# A nanobody against a plant superoxide dismutase

The binder covers a patch of β-strands and neighbouring loops on a superoxide dismutase from flowering plants (Mesangiospermae). This surface offers exposed backbone, a small hydrophobic area and several charged side chains. The structures and binding effects described here, however plausible, are computed rather than measured.

Target sequence: MKAANGNPKGVALIIGDNNVRGSLQFLQHPNGTTHVTGRITGLSPGFHGFHIHAFGDTTNGCNSTGPHFNPLKKDHGAPSDDERHAGDLGNIVAGPDGVAEISIRDTQIPLTGVHSIIGRAVVVHADPDDLGKGGHELSKSTGNAGARIACETYTDTNYKSIPNGHTRSVSTERSYTENKNKNKTEQSYS

Starting nanobody: QVQLQESGGGLVQAGESLRLSCAASGGTSSIRTMGWFRQAPGKEREFVASIFVPNGVPYAMDFVKGRFTISRDNSKNTLYLQMNSLKPEDTAVYYCAASEQSTIDESPSYYDYWGQGTQVTVSS

The two are predicted to dock like this:
């Protein structure tokens, strides 16, 4: 892969309770669209909220990942809504075998620039995301999607480099940059 | 190139049933979601129901719950909408749509491929 034509790529390894496991690949295209592909297994059948959260900090499991990534300070919505968090990726759909196949295209989750999702966390929720339309007090904040049952994590054994390209774990990129530029814990997690 | 062809529309009286079909052809291996939209005169295109292709999990709007059933025959690459207890307000052009995305979204903008539509007219 050549630097002048290198599309940013990322990976996320998902680990959660009750043997929830998965892997995701992110590929950003020049038109600004990011493709998210992969599969997650071990899920209860049905719909599960699927979001990018602000912090790639898993020091307290998925609870330390913070709120939905929301740099434009909007209300929670569906992926197609103008009024949505940048991290609002809707629902993934697990069948009777507990497997969700994922293929998402989205324009608000870039891998470069000030709104980059590198260094943030992918989180899977216990319940369906009501897409901001549920009429619940949480509909416009979390989509009433419930507990965080699995999230992106990083270990050396789970990280994969893409040859001749820049491959970074979504959960760790911001931490590396900030540690190099700052001698403090201002960006520290929970 | 994915192509979608609807059939099964027509004129029926209130309380009757129709079954719509949508045959998918072309490079269909990339399709993850298929669904039905409808558009009444003077209104915007409205989401009715969809199905997640890999595992068959359906989703339908409340206004058709209990009356319409979405299904798919994997061997024929054909999507169906069984419409029971039809009402005059169900009168619309019904469109088959497909997406390469795994997210079920009610917006037409989430769907990559569209059929030509089939007219359903329900008289009182």

Numbering runs sequentially along each chain, with no antibody scheme. Target residues are labelled as such; all others are the binder's. Initially, the CDR2 loop lies over target Phe47 and Val93, while CDR3 spans target Ser103, Arg105 and Ser80. Each step starts from the baseline, the best design so far, and its substitutions are kept only if it ranks higher.

## CDR3 along the target's strands

Step 1 makes Ser102Arg. The serine rests against target Ile102 and Ser103 and hydrogen-bonds to the latter's backbone. The variant ranks far worse. It cannot be placed reliably on the target, probably because arginine is too bulky for so close an approach.

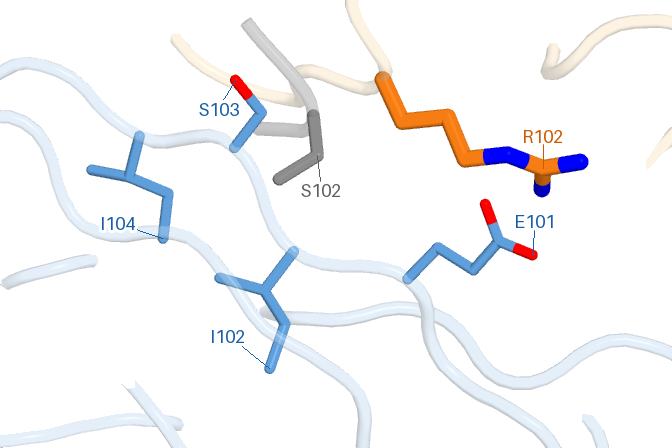
Ser102Arg near target Ile102 and Ser103, with the old side chain gray, the new one orange and target residues blue. Only one of the repeated predictions is pictured each time, with dashes for its possible hydrogen bonds; only those that persist from model to model count as bonds in the text.

Step 2, Ile104Val, trims a side chain that lies against target Phe47. The ranking is essentially unchanged, so isoleucine stays. Valine reaches the same ring, suggesting that the extra carbon contributes little.

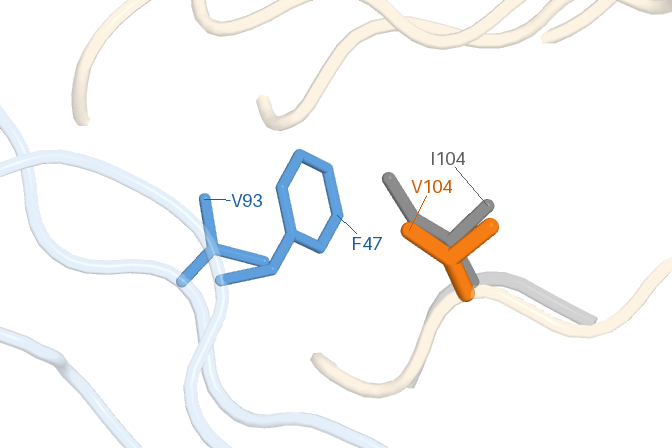
Ile104Val beside target Phe47 and Val93.

Step 3 is Gln101Asn. The glutamine leans on target Arg105 and hydrogen-bonds to its backbone. This design ranks better and becomes the baseline. Asparagine keeps the hydrogen bond, and Thr103 now meets target Ile104, although Asp112 loses its salt bridge to target Arg105. The shorter amide may let the loop settle closer to the strand.

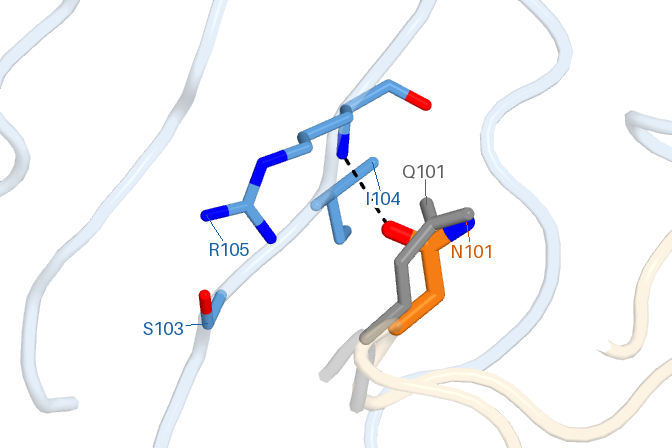
Gln101Asn with target Ser103, Ile104 and Arg105.

## The hydrophobic patch and its surroundings

Step 4 pairs Ile104Leu, on target Phe47, with Tyr110Phe, on target Pro79 and Ser80. The result is a predicted gain, and both are carried forward. Leucine spans target Phe47 and Leu131, while phenylalanine only grazes target Ser80. Elsewhere, Arg32 meets target Ser103, Pro54 meets target Glu101, and Asn101 meets target Ile104. Leucine's wider hydrophobic reach is a plausible cause, but neither substitution is tested alone.

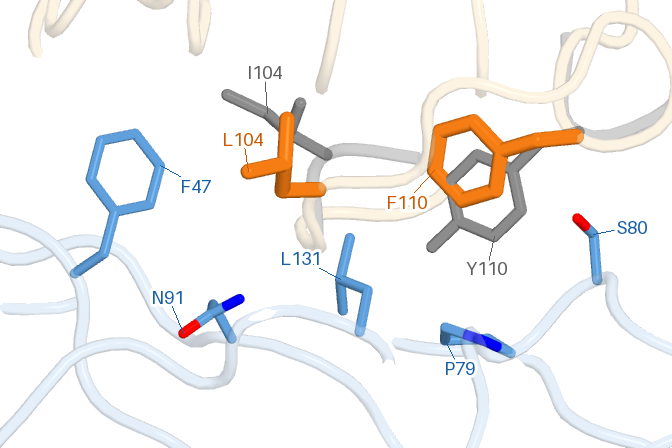
Ile104Leu and Tyr110Phe among target Phe47, Pro79, Ser80 and Leu131.

Step 5 combines Asn55Asp and Leu104Tyr. Asn55 hydrogen-bonds to the backbone of target Val93 and touches target Gly95; Leu104 contacts target Phe47 and Leu131. By the model, the variant is far less likely to bind. Tyrosine keeps leucine's partners and adds a backbone hydrogen bond with target Asn91, but aspartate loses the bond to target Val93, and Val57 leaves target Phe47. Removing the amide's hydrogen-bond donor, adding a bulky ring, or both could be responsible.

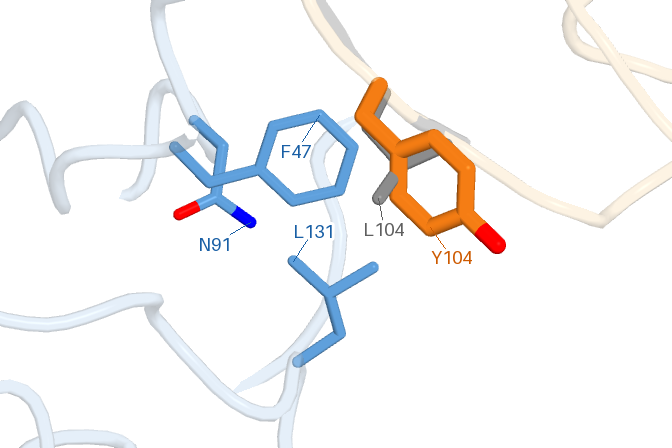
Leu104Tyr with target Phe47, Asn91 and Leu131.

Step 6 tries Pro54Val, against target Glu101, and Phe110Met, at the fringe of target Ser80. The pair ranks lower. Valine keeps proline's contact and methionine sits more fully on target Ser80, so the contacts do not explain the loss.

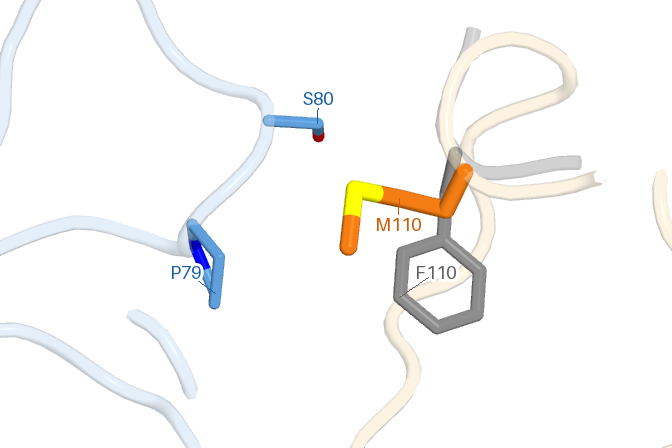
Phe110Met near target Pro79 and Ser80.

## Around the target's Ser80 loop

Step 7 makes Asn101Val and Asp105Gln. Asn101 lies on target Ile104 and Arg105, bonding to the arginine's backbone, while Asp105 hydrogen-bonds to both backbone and side chain of target Ser80. A large predicted loss follows. No dependable arrangement of the complex emerges, perhaps because valine cannot form side-chain hydrogen bonds and glutamine lacks aspartate's charge and compactness.

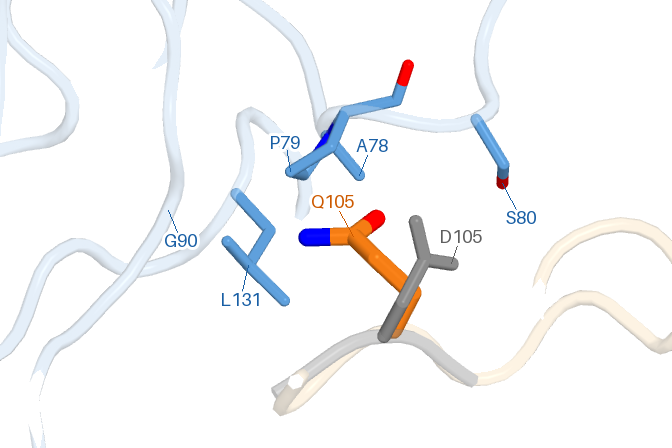
Asp105Gln, overlaid on the baseline pose, near target Pro79 and Ser80.

Step 8 changes the same partners of target Arg105 and Ser80 through Asn101Glu and Asp105Glu. It ranks far lower, and the binder's placement is uncertain. Keeping the charge at position 105 is not enough in this pair; the longer side chains may misalign hydrogen bonds at either site.

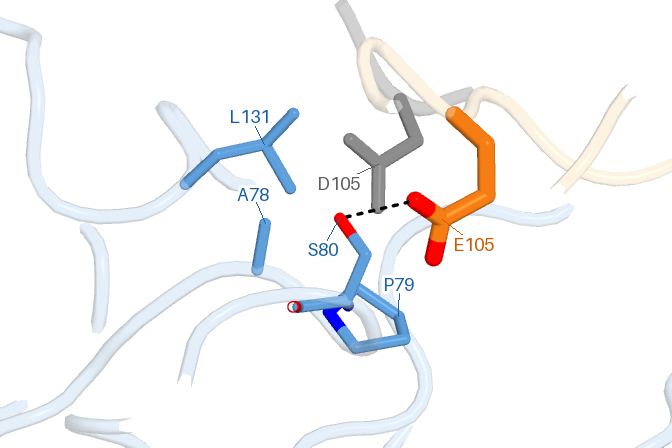
Asp105Glu with target Ala78, Pro79 and Ser80.

Step 9 introduces Ser107Tyr and Ser109Pro where both serines just brush target Ser80. The model finds binding much less likely and settles on no clear complex. Lightly contacting residues may still shape CDR3, which a large ring or a backbone-restricting proline could distort.

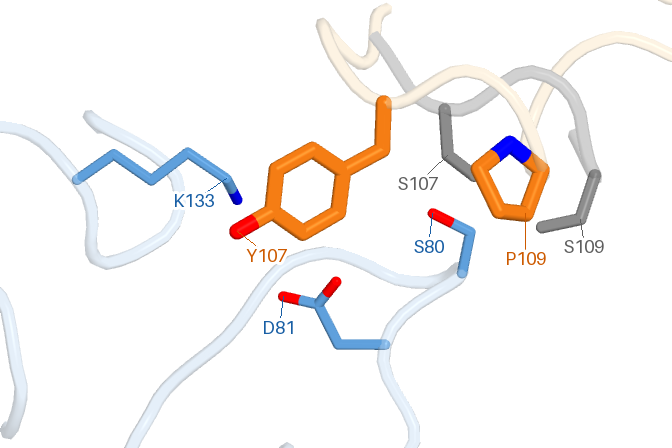
Ser107Tyr and Ser109Pro near target Ser80, Asp81 and Lys133.

Step 10, Asn55Thr with Asp105Ser, replaces the hydrogen-bonding partners of target Val93 and Ser80, respectively. The design ranks far below the baseline and has no trustworthy binding geometry. Short hydroxyl side chains may fail to reproduce the original bonds, though the two effects cannot be separated.

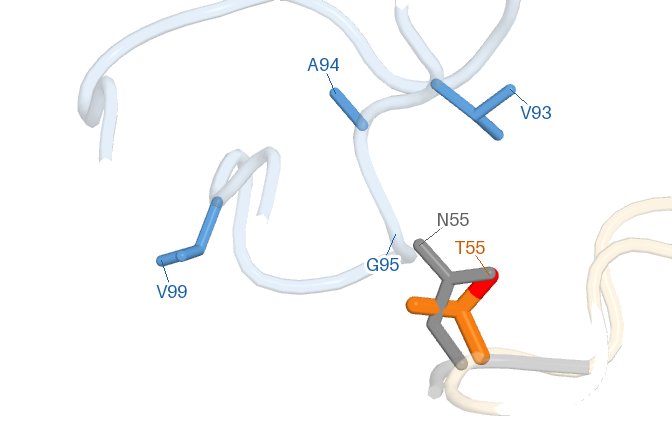
Asn55Thr beside target Val93, Ala94 and Gly95.

## CDR2 and the rim of the interface

Step 11 brings Pro54His and Glu106Thr. The proline rests on target Glu101, and the glutamate skims target Lys133. The variant ranks higher, so both substitutions join the baseline. The contacts stay the same and offer no clear explanation. Histidine might be a better polar neighbour for target Glu101, but either change could supply the gain.

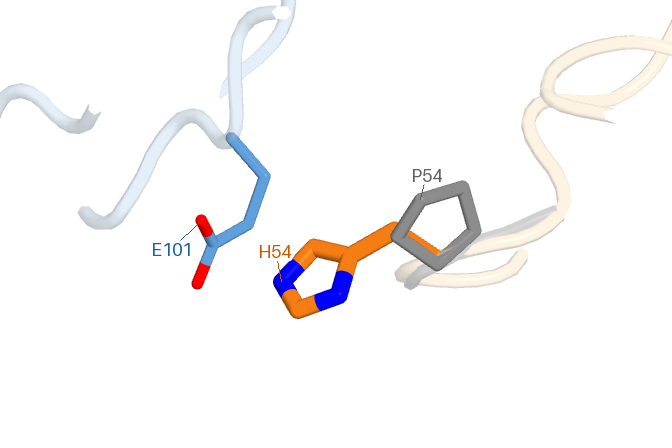
Pro54His next to target Glu101.

In step 12, Tyr59Leu replaces a ring that now sits against target Phe47. This is a predicted loss. Leucine scarcely reaches the phenylalanine, suggesting that tyrosine's length and flat aromatic surface suit the spot.

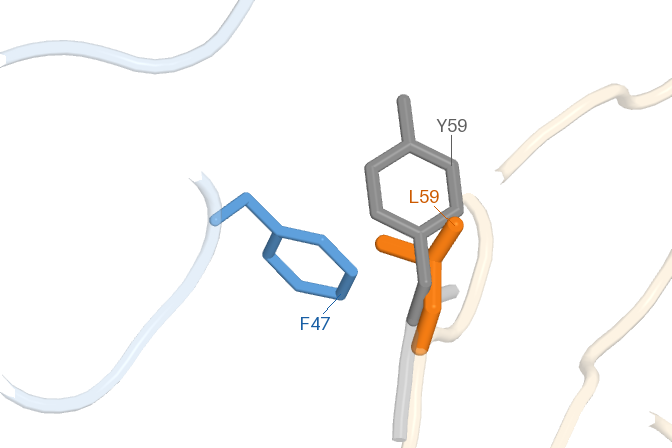
Tyr59Leu beside target Phe47.

## The polar contacts of CDR3

Step 13 couples Asp105Met with Phe110Ser. The aspartate hydrogen-bonds to target Ser80, which the phenylalanine touches lightly. The design ranks much worse. Serine remains peripheral, methionine finds no stable partner, and Leu104 loses target Leu131. Ser102 gains a hydrogen bond to the backbone of target Glu101, apparently too little to offset the lost contacts.

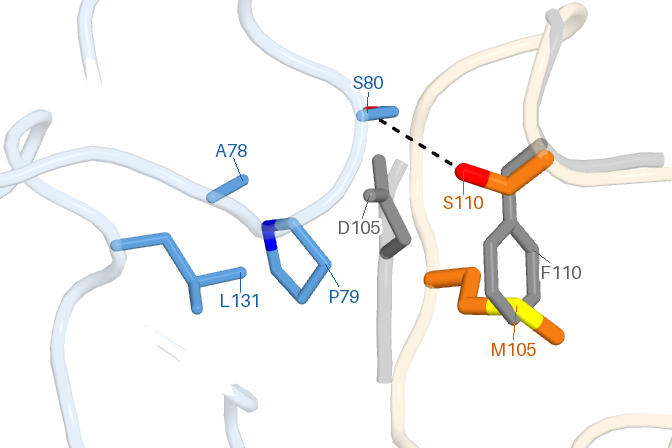
Asp105Met and Phe110Ser with target Pro79, Ser80 and Leu131.

Step 14 makes Asn101Ser and Thr103Lys. Both original residues touch target Ile104 and bond to the target's backbone, Asn101 at target Arg105 and Thr103 at target Leu89 and Asn91. The predicted loss is large, with no reliable fit to the target. Lysine may crowd threonine's niche, or serine may fall short of asparagine's partner.

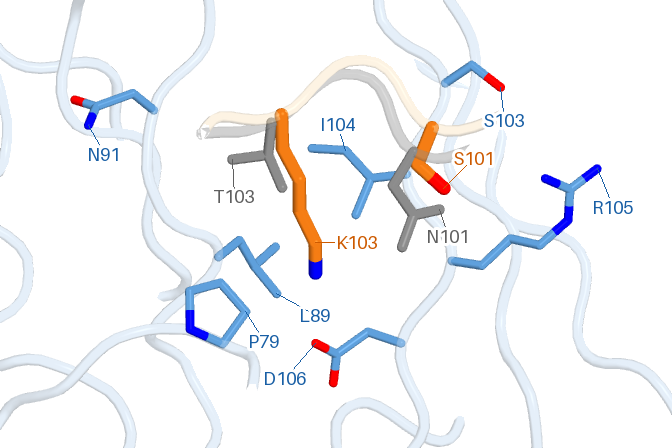
Thr103Lys and Asn101Ser among target Leu89, Asn91, Ile104 and Arg105.

Step 15 combines Val57Ser, on target Phe47 and Val93, with Asn101Thr, on target Ile104 and Arg105. It ranks about level with the baseline, which stands. Serine retains only target Val93, while threonine keeps target Ile104 and the hydrogen bond to the backbone of target Arg105. Preserving that bond may matter more than the packing given up.

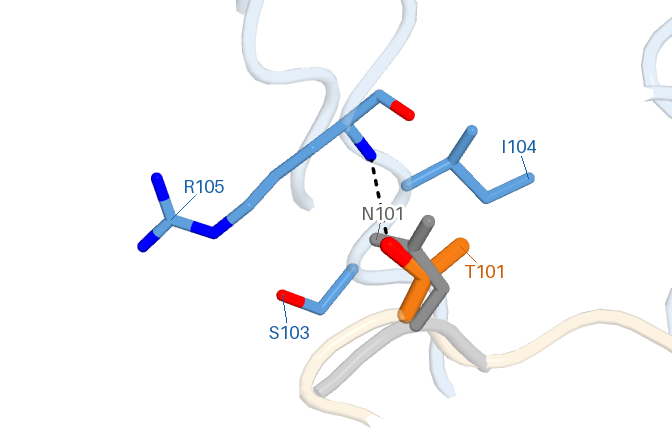
Asn101Thr with target Ser103, Ile104 and Arg105.

Step 16, Asp105Ala, removes just the carboxylate that bonds to target Ser80. By the model, binding becomes far less likely. Alanine makes no lasting contact, and Leu104 loses target Leu131 while gaining a backbone hydrogen bond with target Asn91. This isolated substitution suggests that aspartate both holds the target's loop and positions the neighbouring leucine.

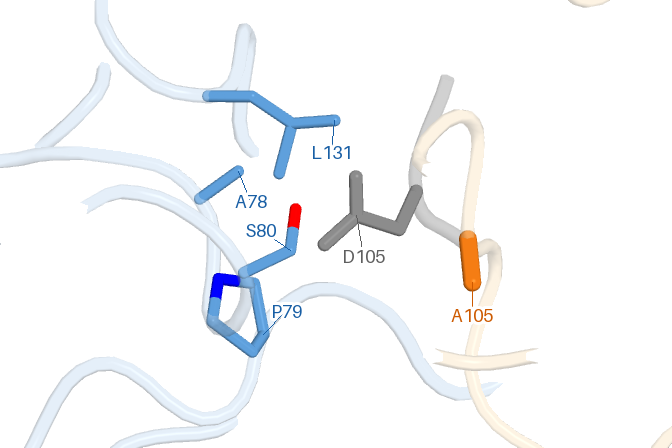
Asp105Ala near target Pro79, Ser80 and Leu131.

Step 17, Asp105Val, puts a branched hydrophobic side chain in place of that same partner of target Ser80. It ranks far worse. Valine has no consistent contact, Leu104 shifts as it does with alanine, and Asn101 stops packing against target Arg105. Phe110 gains contact with target Pro79 and Ser80, but this seems a poor replacement for aspartate's hydrogen bonds.

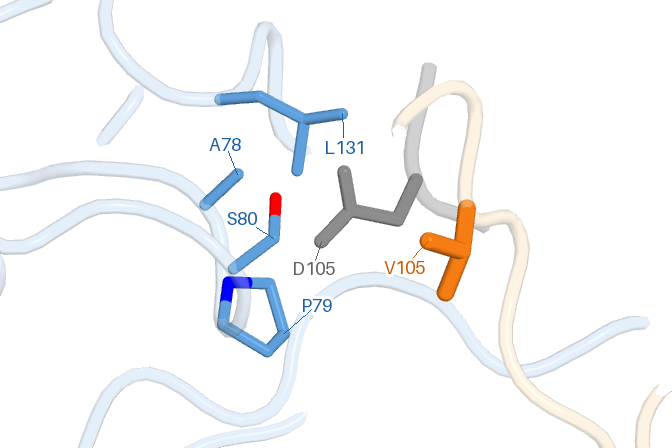
Asp105Val near target Ala78, Ser80 and Leu131.

## The whole interface

The best design comes from step 11 and carries Pro54His, Gln101Asn, Ile104Leu, Glu106Thr and Tyr110Phe. It ranks far better than the start, and its interface is predicted with confidence.

Final nanobody: QVQLQESGGGLVQAGESLRLSCAASGGTSSIRTMGWFRQAPGKEREFVASIFVHNGVPYAMDFVKGRFTISRDNSKNTLYLQMNSLKPEDTAVYYCAASENSTLDTSPSFYDYWGQGTQVTVSS

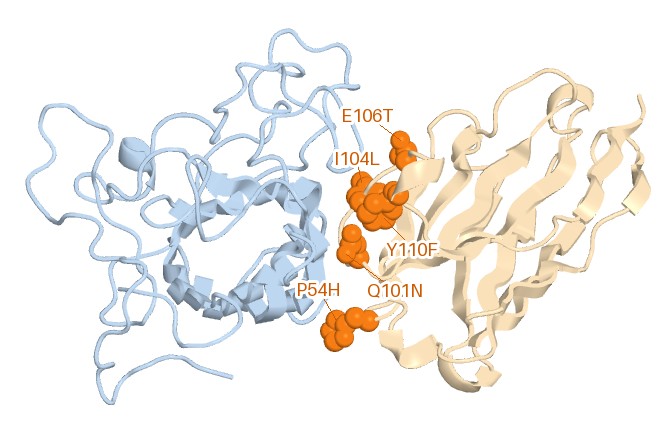
The final complex, with the target pale blue, the binder pale orange and side chains that differ from the start as orange spheres.

The predictions favor a CDR3 whose compact polar side chains hydrogen-bond to the target's backbone. The clearest case is Asp105 at target Ser80, since every variant replacing it ranks far worse. Ser102 fits against target Ser103, Thr103 reaches target Leu89 and Asn91, and Asn101 meets target Arg105, where threonine also appears tolerable. Glu100 adds a salt bridge to that arginine.

Around target Phe47 and Val93, the favored design offers Phe52, Val57 and an aromatic Tyr59, with Leu104 extending to target Leu131 and Asn55 bonding to the backbone nearby. The preferences at positions 55, 103 and 104 rest on paired substitutions and are less certain.

The predictions argue against long charged side chains at positions 102 and 103, against combining bulk and rigidity at 107 and 109, and against giving up the hydrogen bonds to target Ser80 for extra packing.